The target was an ester cyclase from Actinomycetes, possibly a single domain of the full protein.

Target sequence: MTETRQNDIHQPLTRVQAAVNAGDLEAVLSLIDEVCAPDLVLHTPVPSSETGPALMKAVWITLMGAFPDLRVDTREVITEGDKTVYRNVVTGTHHGTYMGVPPTGRTVSYDEIFIVRVVDGKIAEVRGVVDTAAQMRQLGLIPAPHTPAGSTAPAAPARAAGSREAKE

The starting design was a helical minibinder of 72 residues: SVRELLQEFVDELEKYKDDPEKLKEIEDKYEEKLKEKIGSFNAQALVSFFAYRIKKKVGNTSHLRKVVDLYN

Co-folded model of the target and the binder:
């Protein structure tokens, strides 16, 4: 059966992510105006005075500028009521300045989960978490997880919780 | 205007796309000019987006010019 998957009924963020994966910033910016409520509440650690759709634009410009080959791969979509949860794996190569950090040339691959509330077909609120510890470790900005001190145990696993191998 | 600055920036990037030292000067110049209008964070992000794509996608600036048209 060639049924449309149920997760497609809440596609506004999926459309933005497809434009991101195409490297098409013009489409990203236009789609944000189309699919976001004017009073969008976006919860992000990005340091910007913008609010609403302008803030979402700033986030994507930042990511696409810092990671020109950025890909957002949606692994799970769960819908309950007016909320859709996206679990994504984000990959890219650090070729532009990111949050004040000059390009390192390193690759990243990290998880994120966002809860998106949709009202009348438009994104009204986005809240979630990004595995920034994995991202920063992969960029070489923080150390790998610590092995317990004074132990005679075998070498501890090098990965922090939530870390992913880079996709090539 | 931001649009006018971005137009100039794309034109300069395209003109000097094969001169890495000149490109660096152009990036720094326009980041400073844009910073005054849209702040340091957004200026840096836009400059990075545009400059990388010119350096790697020689001959296809039409996409960047469409992005410019979205600004005032």

At the starting site, the binder's third helix lay across target I61, T62 and G65 and reached loop residues such as H95 and T97. Its fourth helix met target L25, E26 and L29. All structures and binding outcomes here were predictions from modelled interfaces, not measurements. Every replacement was made in the binder, and each variant was built on and compared with the current lead, initially the starting design.

## Variant 1: R53I/L70W

Binder R53, in helix 3, grazed target G23, M64 and P68, while L70, in helix 4, rested against target E26 and L29. The variant ranked far worse, and the model could not place it reliably. Tryptophan may have been too bulky for the leucine's spot, though losing the arginine could also have mattered.

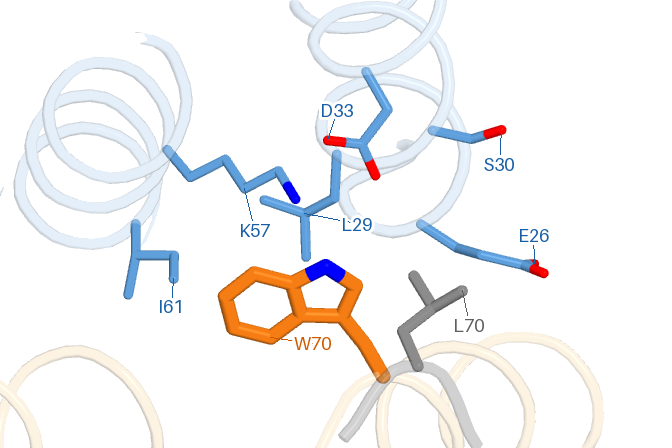
L70W near target E26 and L29, with the old side chain in gray, the new one in orange and target residues in blue. The close-ups each come from a single predicted structure, whose polar contacts are dashed; some don't hold up in repeat predictions, and the text doesn't count them.

## Variant 2: Q44E/F49Y

In helix 3, binder Q44 touched target T97, and F49 lay against target L25, M64 and G65. The pair was predicted to improve binding and became the current lead.

E44 kept its contact and added hydrogen bonds to the backbone of target M99 and G100, while Y49 preserved the aromatic packing. Binder S48 gained a hydrogen bond to the target T97 backbone, and binder H63 lost one to target L25. Carboxylates are good partners for backbone NH groups, so firmer anchoring on the loop was a plausible cause, although neither replacement was tested alone.

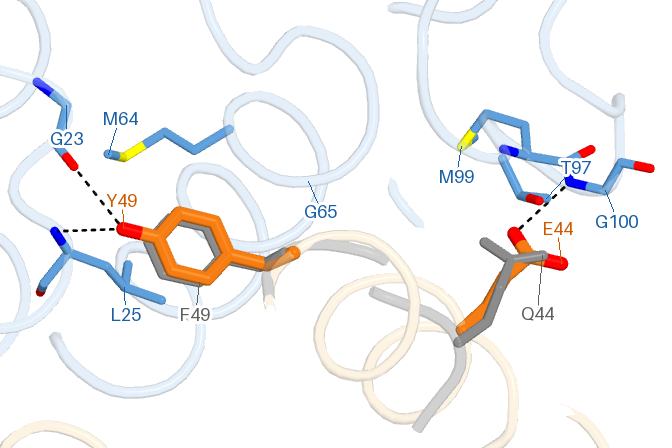
Q44E and F49Y with target L25, M64, G65, T97, M99 and G100.

## Variant 3: L46Y/Y49D/K66R

Binder L46 contacted target I61, Y49 covered target L25, M64 and G65, and K66, in helix 4, leaned on target E26. Predicted affinity decreased sharply, and no dependable complex emerged. Putting a small, charged aspartate on a nonpolar patch was a likely cost, but the other two changes could have contributed.

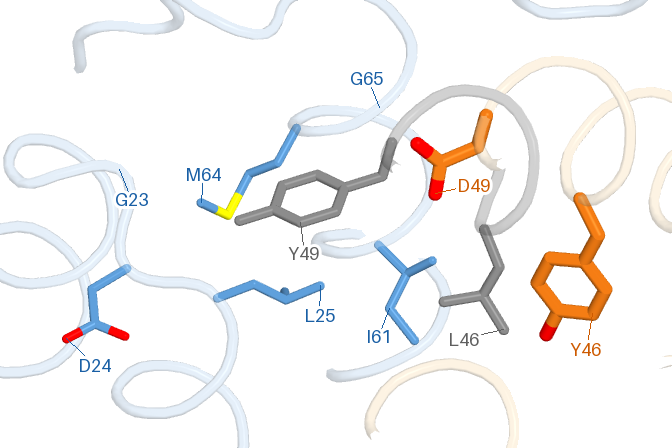
L46Y and Y49D beside target L25, I61, M64 and G65.

## Variant 4: S48G

Binder S48, in helix 3, sat against target G65 and hydrogen-bonded to the backbone of target T97. This variant scored below the current lead. Glycine made no lasting contact with the target. Losing the hydroxyl probably explained the drop, perhaps along with glycine's tendency to loosen a helix.

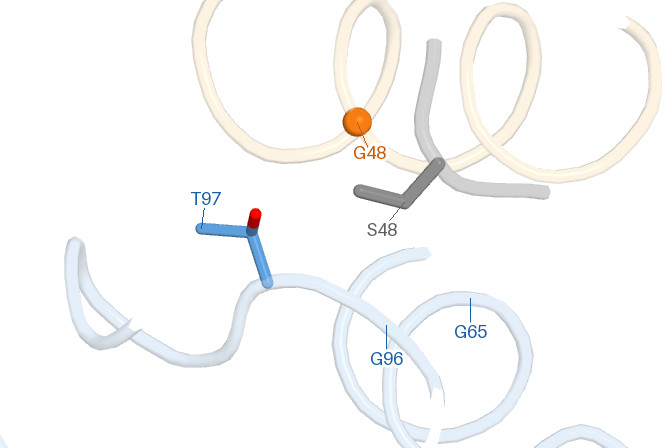
S48G near target G65, G96 and T97.

## Variant 5: Y52D/H63F

Binder Y52, in helix 3, lay against target P68 and H95, and H63, in helix 4, touched target D24 and E26. By the model, the variant was much less likely to bind, and its placement was uncertain. Aspartate removed a broad ring surface, while phenylalanine put a nonpolar group beside two acids. Either could have been harmful.

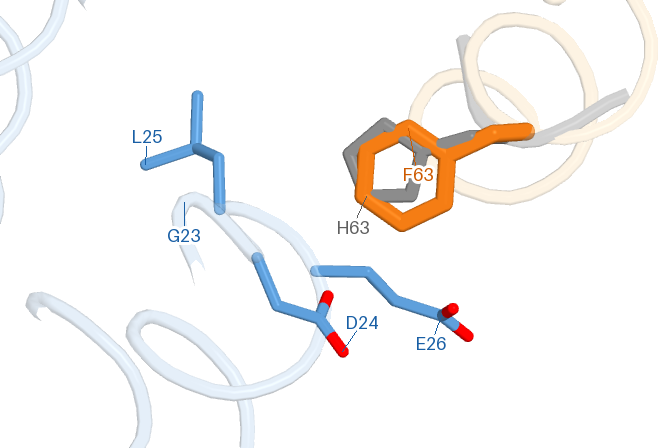
H63F near target D24, L25 and E26, with the variant laid onto the earlier design's pose.

## Variant 6: R53S/Y71F

Both old residues were peripheral: binder R53 brushed target G23 and P68, and Y71, in the tail after helix 4, brushed target L29 and I61. The variant ranked about level with the current lead and was not kept. S53 had no regular partner, while F71 settled against target L29. Either both changes mattered little, or a small loss offset a small gain.

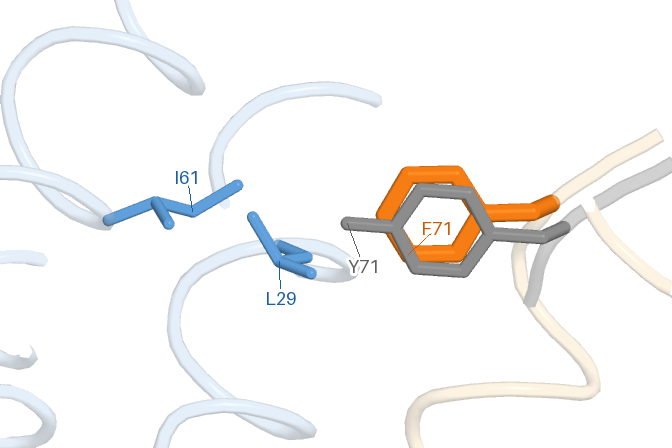
Y71F beside target L29 and I61.

## Variant 7: F41Y/Y71P

Binder F41, near the start of helix 3, contacted target V46, A58, T62 and M99, whereas Y71 only skimmed target L29 and I61. The combination scored far below the current lead, with no trustworthy binding geometry. The added hydroxyl may have crowded position 41, or proline may have distorted the end of helix 4.

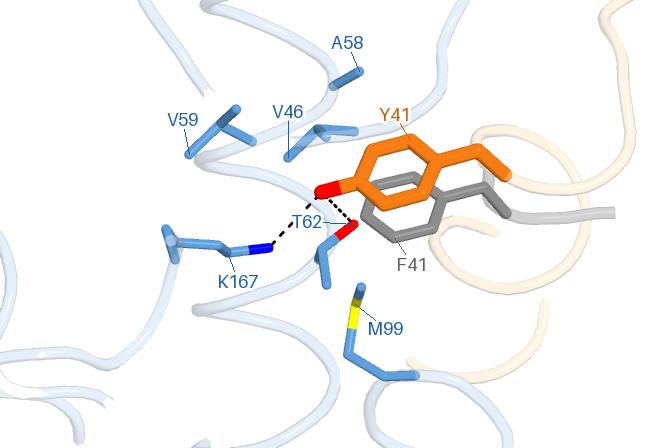
F41Y among target V46, A58, T62 and M99.

## Variant 8: E44D/L70N

Binder E44 touched target T97 and hydrogen-bonded to the backbone of target M99 and G100. Binder L70 rested on target E26 and L29. These replacements were predicted to impair binding severely, and the model found no convincing arrangement. Aspartate, one carbon shorter than glutamate, may have fallen short of the loop, and polar asparagine was probably a poor partner for target L29.

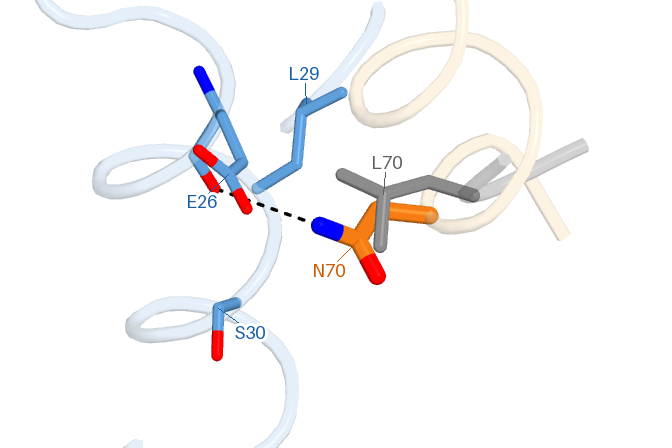
L70N near target E26, L29 and S30.

## Variant 9: F41A

This replacement removed the binder ring that contacted target V46, A58, T62 and M99. Predicted affinity increased, and the variant became the current lead.

A41 made no persistent target contact, so the contacts alone did not explain the gain. The ring may have hindered the helix from seating comfortably, which would also fit the earlier result with tyrosine. A residue that touches many neighbours is not necessarily helping.

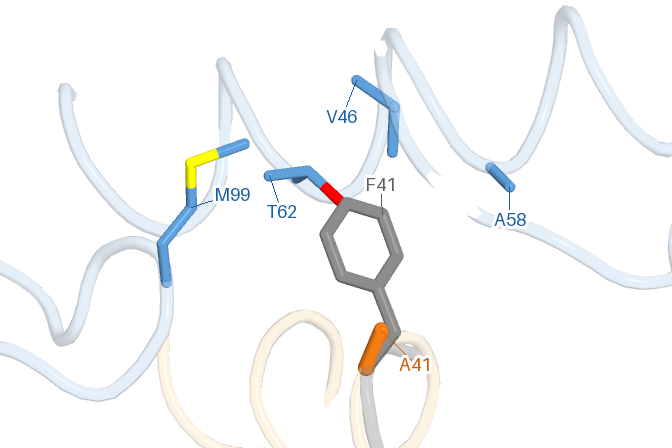
F41A with target V46, A58, T62 and M99.

## Variant 10: S48G

With A41 in place, binder S48 still touched target G65 and hydrogen-bonded to the target T97 backbone. This time the glycine variant ranked far worse. Position 48 again lost its hold on the target. The larger penalty suggested that the interface relied more on this serine once the ring at 41 was gone.

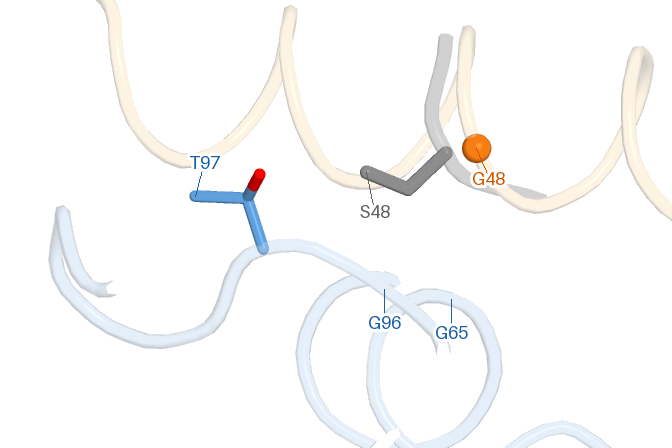
S48G in the A41 background, near target G65, G96 and T97.

## Variant 11: S48L/Y71W

Binder S48 bridged target G65 and T97, while Y71 made only glancing contact with target L29 and I61. The model judged this variant far less likely to bind and could not settle on a pose. Leucine, like glycine, lacks a hydroxyl, and it may also have been too large for the gap. The tryptophan's share of the loss was unknown.

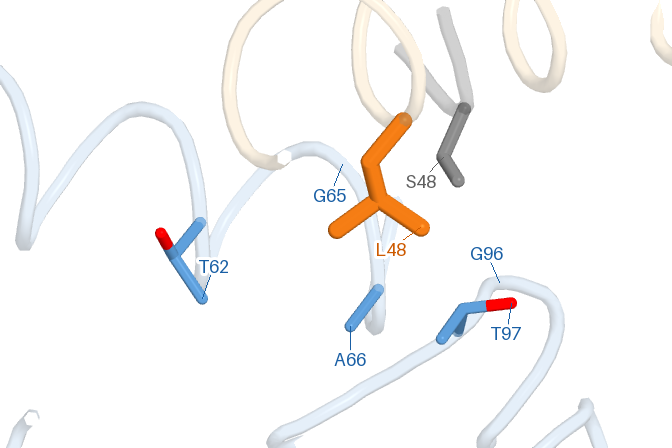
S48L among target T62, G65, A66, G96 and T97.

## Variant 12: L46Y/Y52W

Binder L46 sat against target I61, and Y52 against target P68 and H95. Enlarging both gave a steep decrease in predicted affinity and left the binder's position unresolved. Extra bulk may have held helix 3 away from the target. L46Y had now appeared in two poorly ranked variants, but never alone.

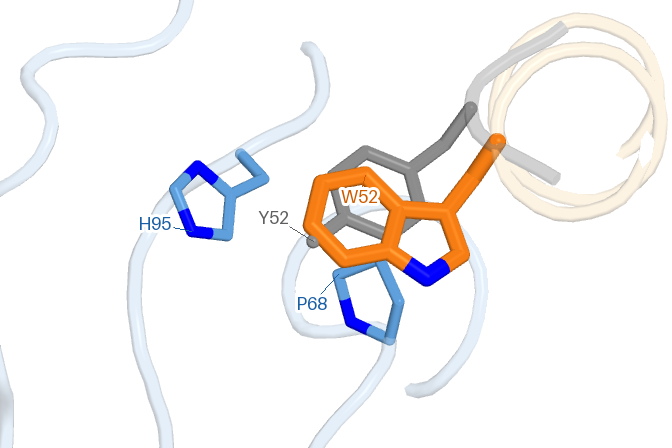
Y52W beside target P68 and H95.

## Variant 13: N42K/L46M

Binder N42, near the start of helix 3, lightly touched target E50 and A58, and L46 contacted target I61. The variant scored far below the current lead and yielded no reliable complex. Lysine might have been repelled by target K57, despite the acidic target E50 nearby, or flexible methionine might have fitted less well than leucine.

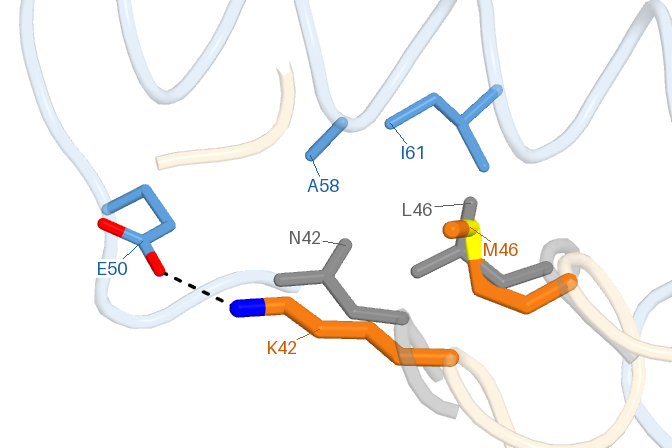
N42K and L46M near target E50, A58 and I61.

## Variant 14: E4K/N42E/N60G

Binder E4, in helix 1, and N60, in the loop before helix 4, had no regular target partners. Binder N42 grazed target E50 and A58. The trio was predicted to improve binding greatly and became the current lead.

The binder moved on the target. E42 now lay against target A54 and K57, the backbone of binder S40 and A41 hydrogen-bonded to target E50, and binder A45 met target A58. In exchange, binder E44 lost its packing with target T97, S48 its packing with target G65, and Y49 a hydrogen bond to the target G23 backbone.

The first turn of a helix exposes NH groups that suit a carboxylate such as target E50, and binder E42 plausibly complemented the positive charge of target K57. K4 and G60 stayed off the interface, but indirect contributions from them could not be excluded.

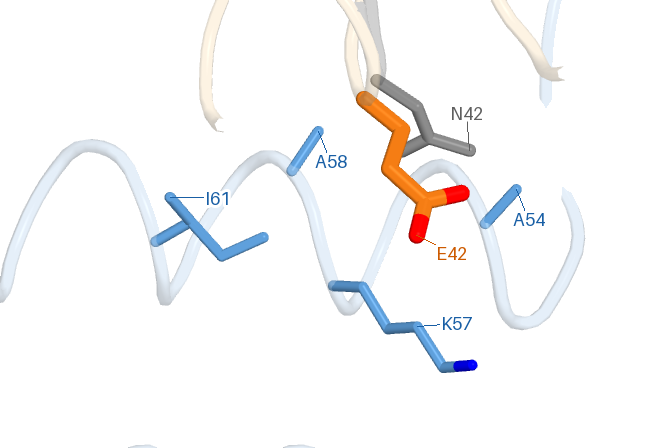
N42E near target A54, K57, A58 and I61, with the old binder laid onto the new pose.

## Variant 15: V58I/V67I

Binder V58, in the loop after helix 3, did not engage the target, while V67, in helix 4, only skimmed target E26 and L29. The variant ranked better and took over as the current lead. I67 reached target L25, so its extra carbon probably improved the nonpolar fit. I58 remained away from the target, though it may have helped within the binder.

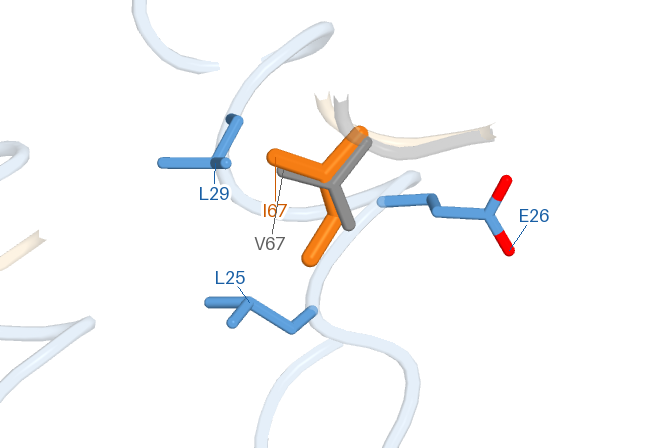
V67I beside target L25, E26 and L29.

## Variant 16: A41S/E42R/L70P

Binder A41 hydrogen-bonded through its backbone to target E50, E42 lay against target A54 and K57, and L70 contacted target E26 and L29. Predicted affinity decreased greatly.

The binder shifted, with R42 forming a salt bridge to target E50 and touching target I61. Binder E44 and S48 gained hydrogen bonds to target T97 and G65, respectively. However, both backbone bonds to target E50 disappeared, binder A45 and Y49 lost some packing, and P70 made no lasting contact. Arginine may have competed with the helix end for target E50, and proline probably disrupted helix 4. A new salt bridge did not guarantee a better design.

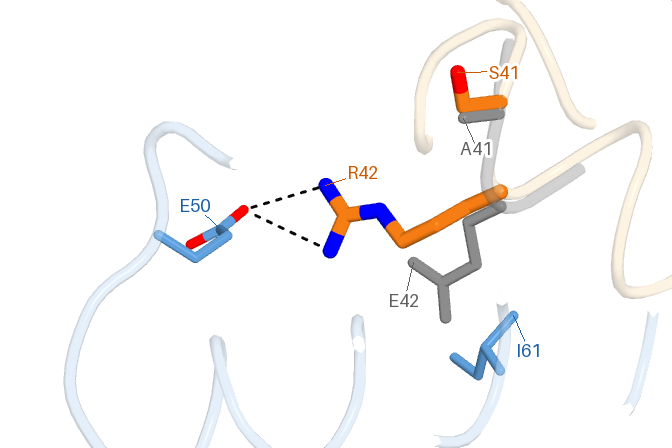
A41S and E42R near target E50 and I61, with the old binder laid onto the new pose.

## Variant 17: S40A/E42L

Binder S40, at the start of helix 3, made a backbone hydrogen bond to target E50, and E42 rested on target A54 and K57. By the model, the variant was far less likely to bind.

The binder again moved, bringing L42 against target A58 and I61 and binder E44 back to target T97 and G100. Both backbone bonds to target E50 were lost, as was the packing of binder A45 on target A58 and Y49 on target I61. Serine often caps a helix, so alanine may have unsettled that end, while leucine offered target K57 no complementary charge.

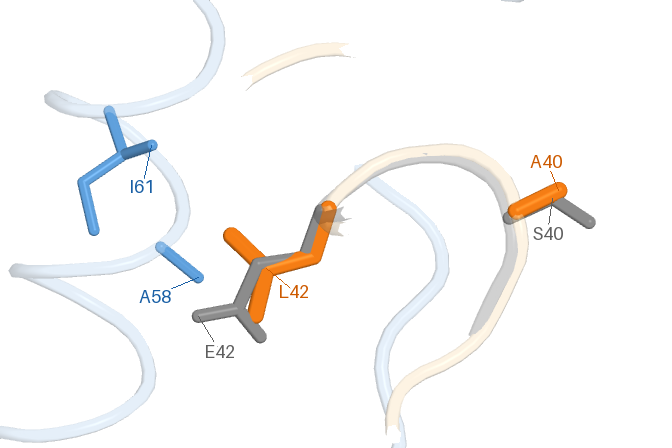
S40A and E42L near target A58 and I61, with the old binder laid onto the new pose.

## Variant 18: Y49A/L70H

Binder Y49 covered target L25, I61 and G65, and L70 sat against target E26 and L29. The variant scored far below the current lead. A49 hardly reached target I61, and binder E42 lost contact with target A54. H70 still touched target L29 and added hydrogen bonds to target S30 and K57. Those bonds apparently could not make up for the lost nonpolar surface, although the two effects were not separated.

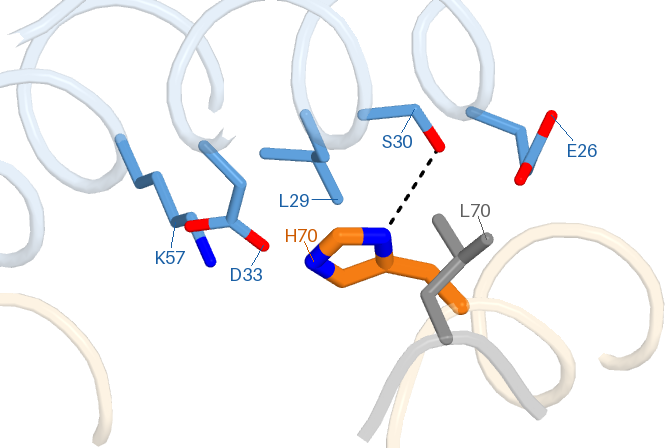
L70H among target E26, L29, S30, D33 and K57.

## What this target wants from a binder

The best design was variant 15, which carried E4K/F41A/N42E/Q44E/F49Y/V58I/N60G/V67I. It ranked far better than the starting design, and its interface was modelled with confidence.

Final sequence: SVRKLLQEFVDELEKYKDDPEKLKEIEDKYEEKLKEKIGSAEAEALVSYFAYRIKKKIGGTSHLRKIVDLYN

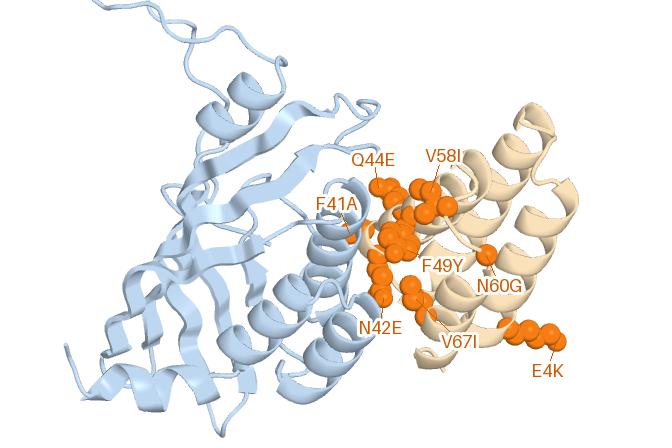
The whole final complex, with the target in pale blue, the binder in pale orange and side chains that differ from the start as orange spheres.

The predictions favored a binder whose third helix began at target E50, offering backbone hydrogen bonds from S40 and a small residue at 41, with glutamate at 42 beside target A54 and K57. Further along, they favored compact nonpolar side chains, binder A45 and L46, against target I61. An aromatic ring at binder 49 covered target L25, I61 and G65, while binder Y52 hydrogen-bonded to the target H95 backbone and met target G96 and P103. On helix 4, aliphatic I67 and L70 suited target L25 and L29, with binder K66 beside target E26. Binder E44 and S48 held the target loop in the earlier pose but were not among the final design's main contacts.

Single replacements argued against phenylalanine at binder 41 and glycine at 48, both in that earlier pose. Evidence from combined replacements was less specific, but it disfavored positive or nonpolar residues at 42, loss of the ring at 49 or 52, and substitutes for leucine at 46 or 70. Added bulk or extra polar bonds did not pay off in the predictions when the packing or the anchor on target E50 was lost.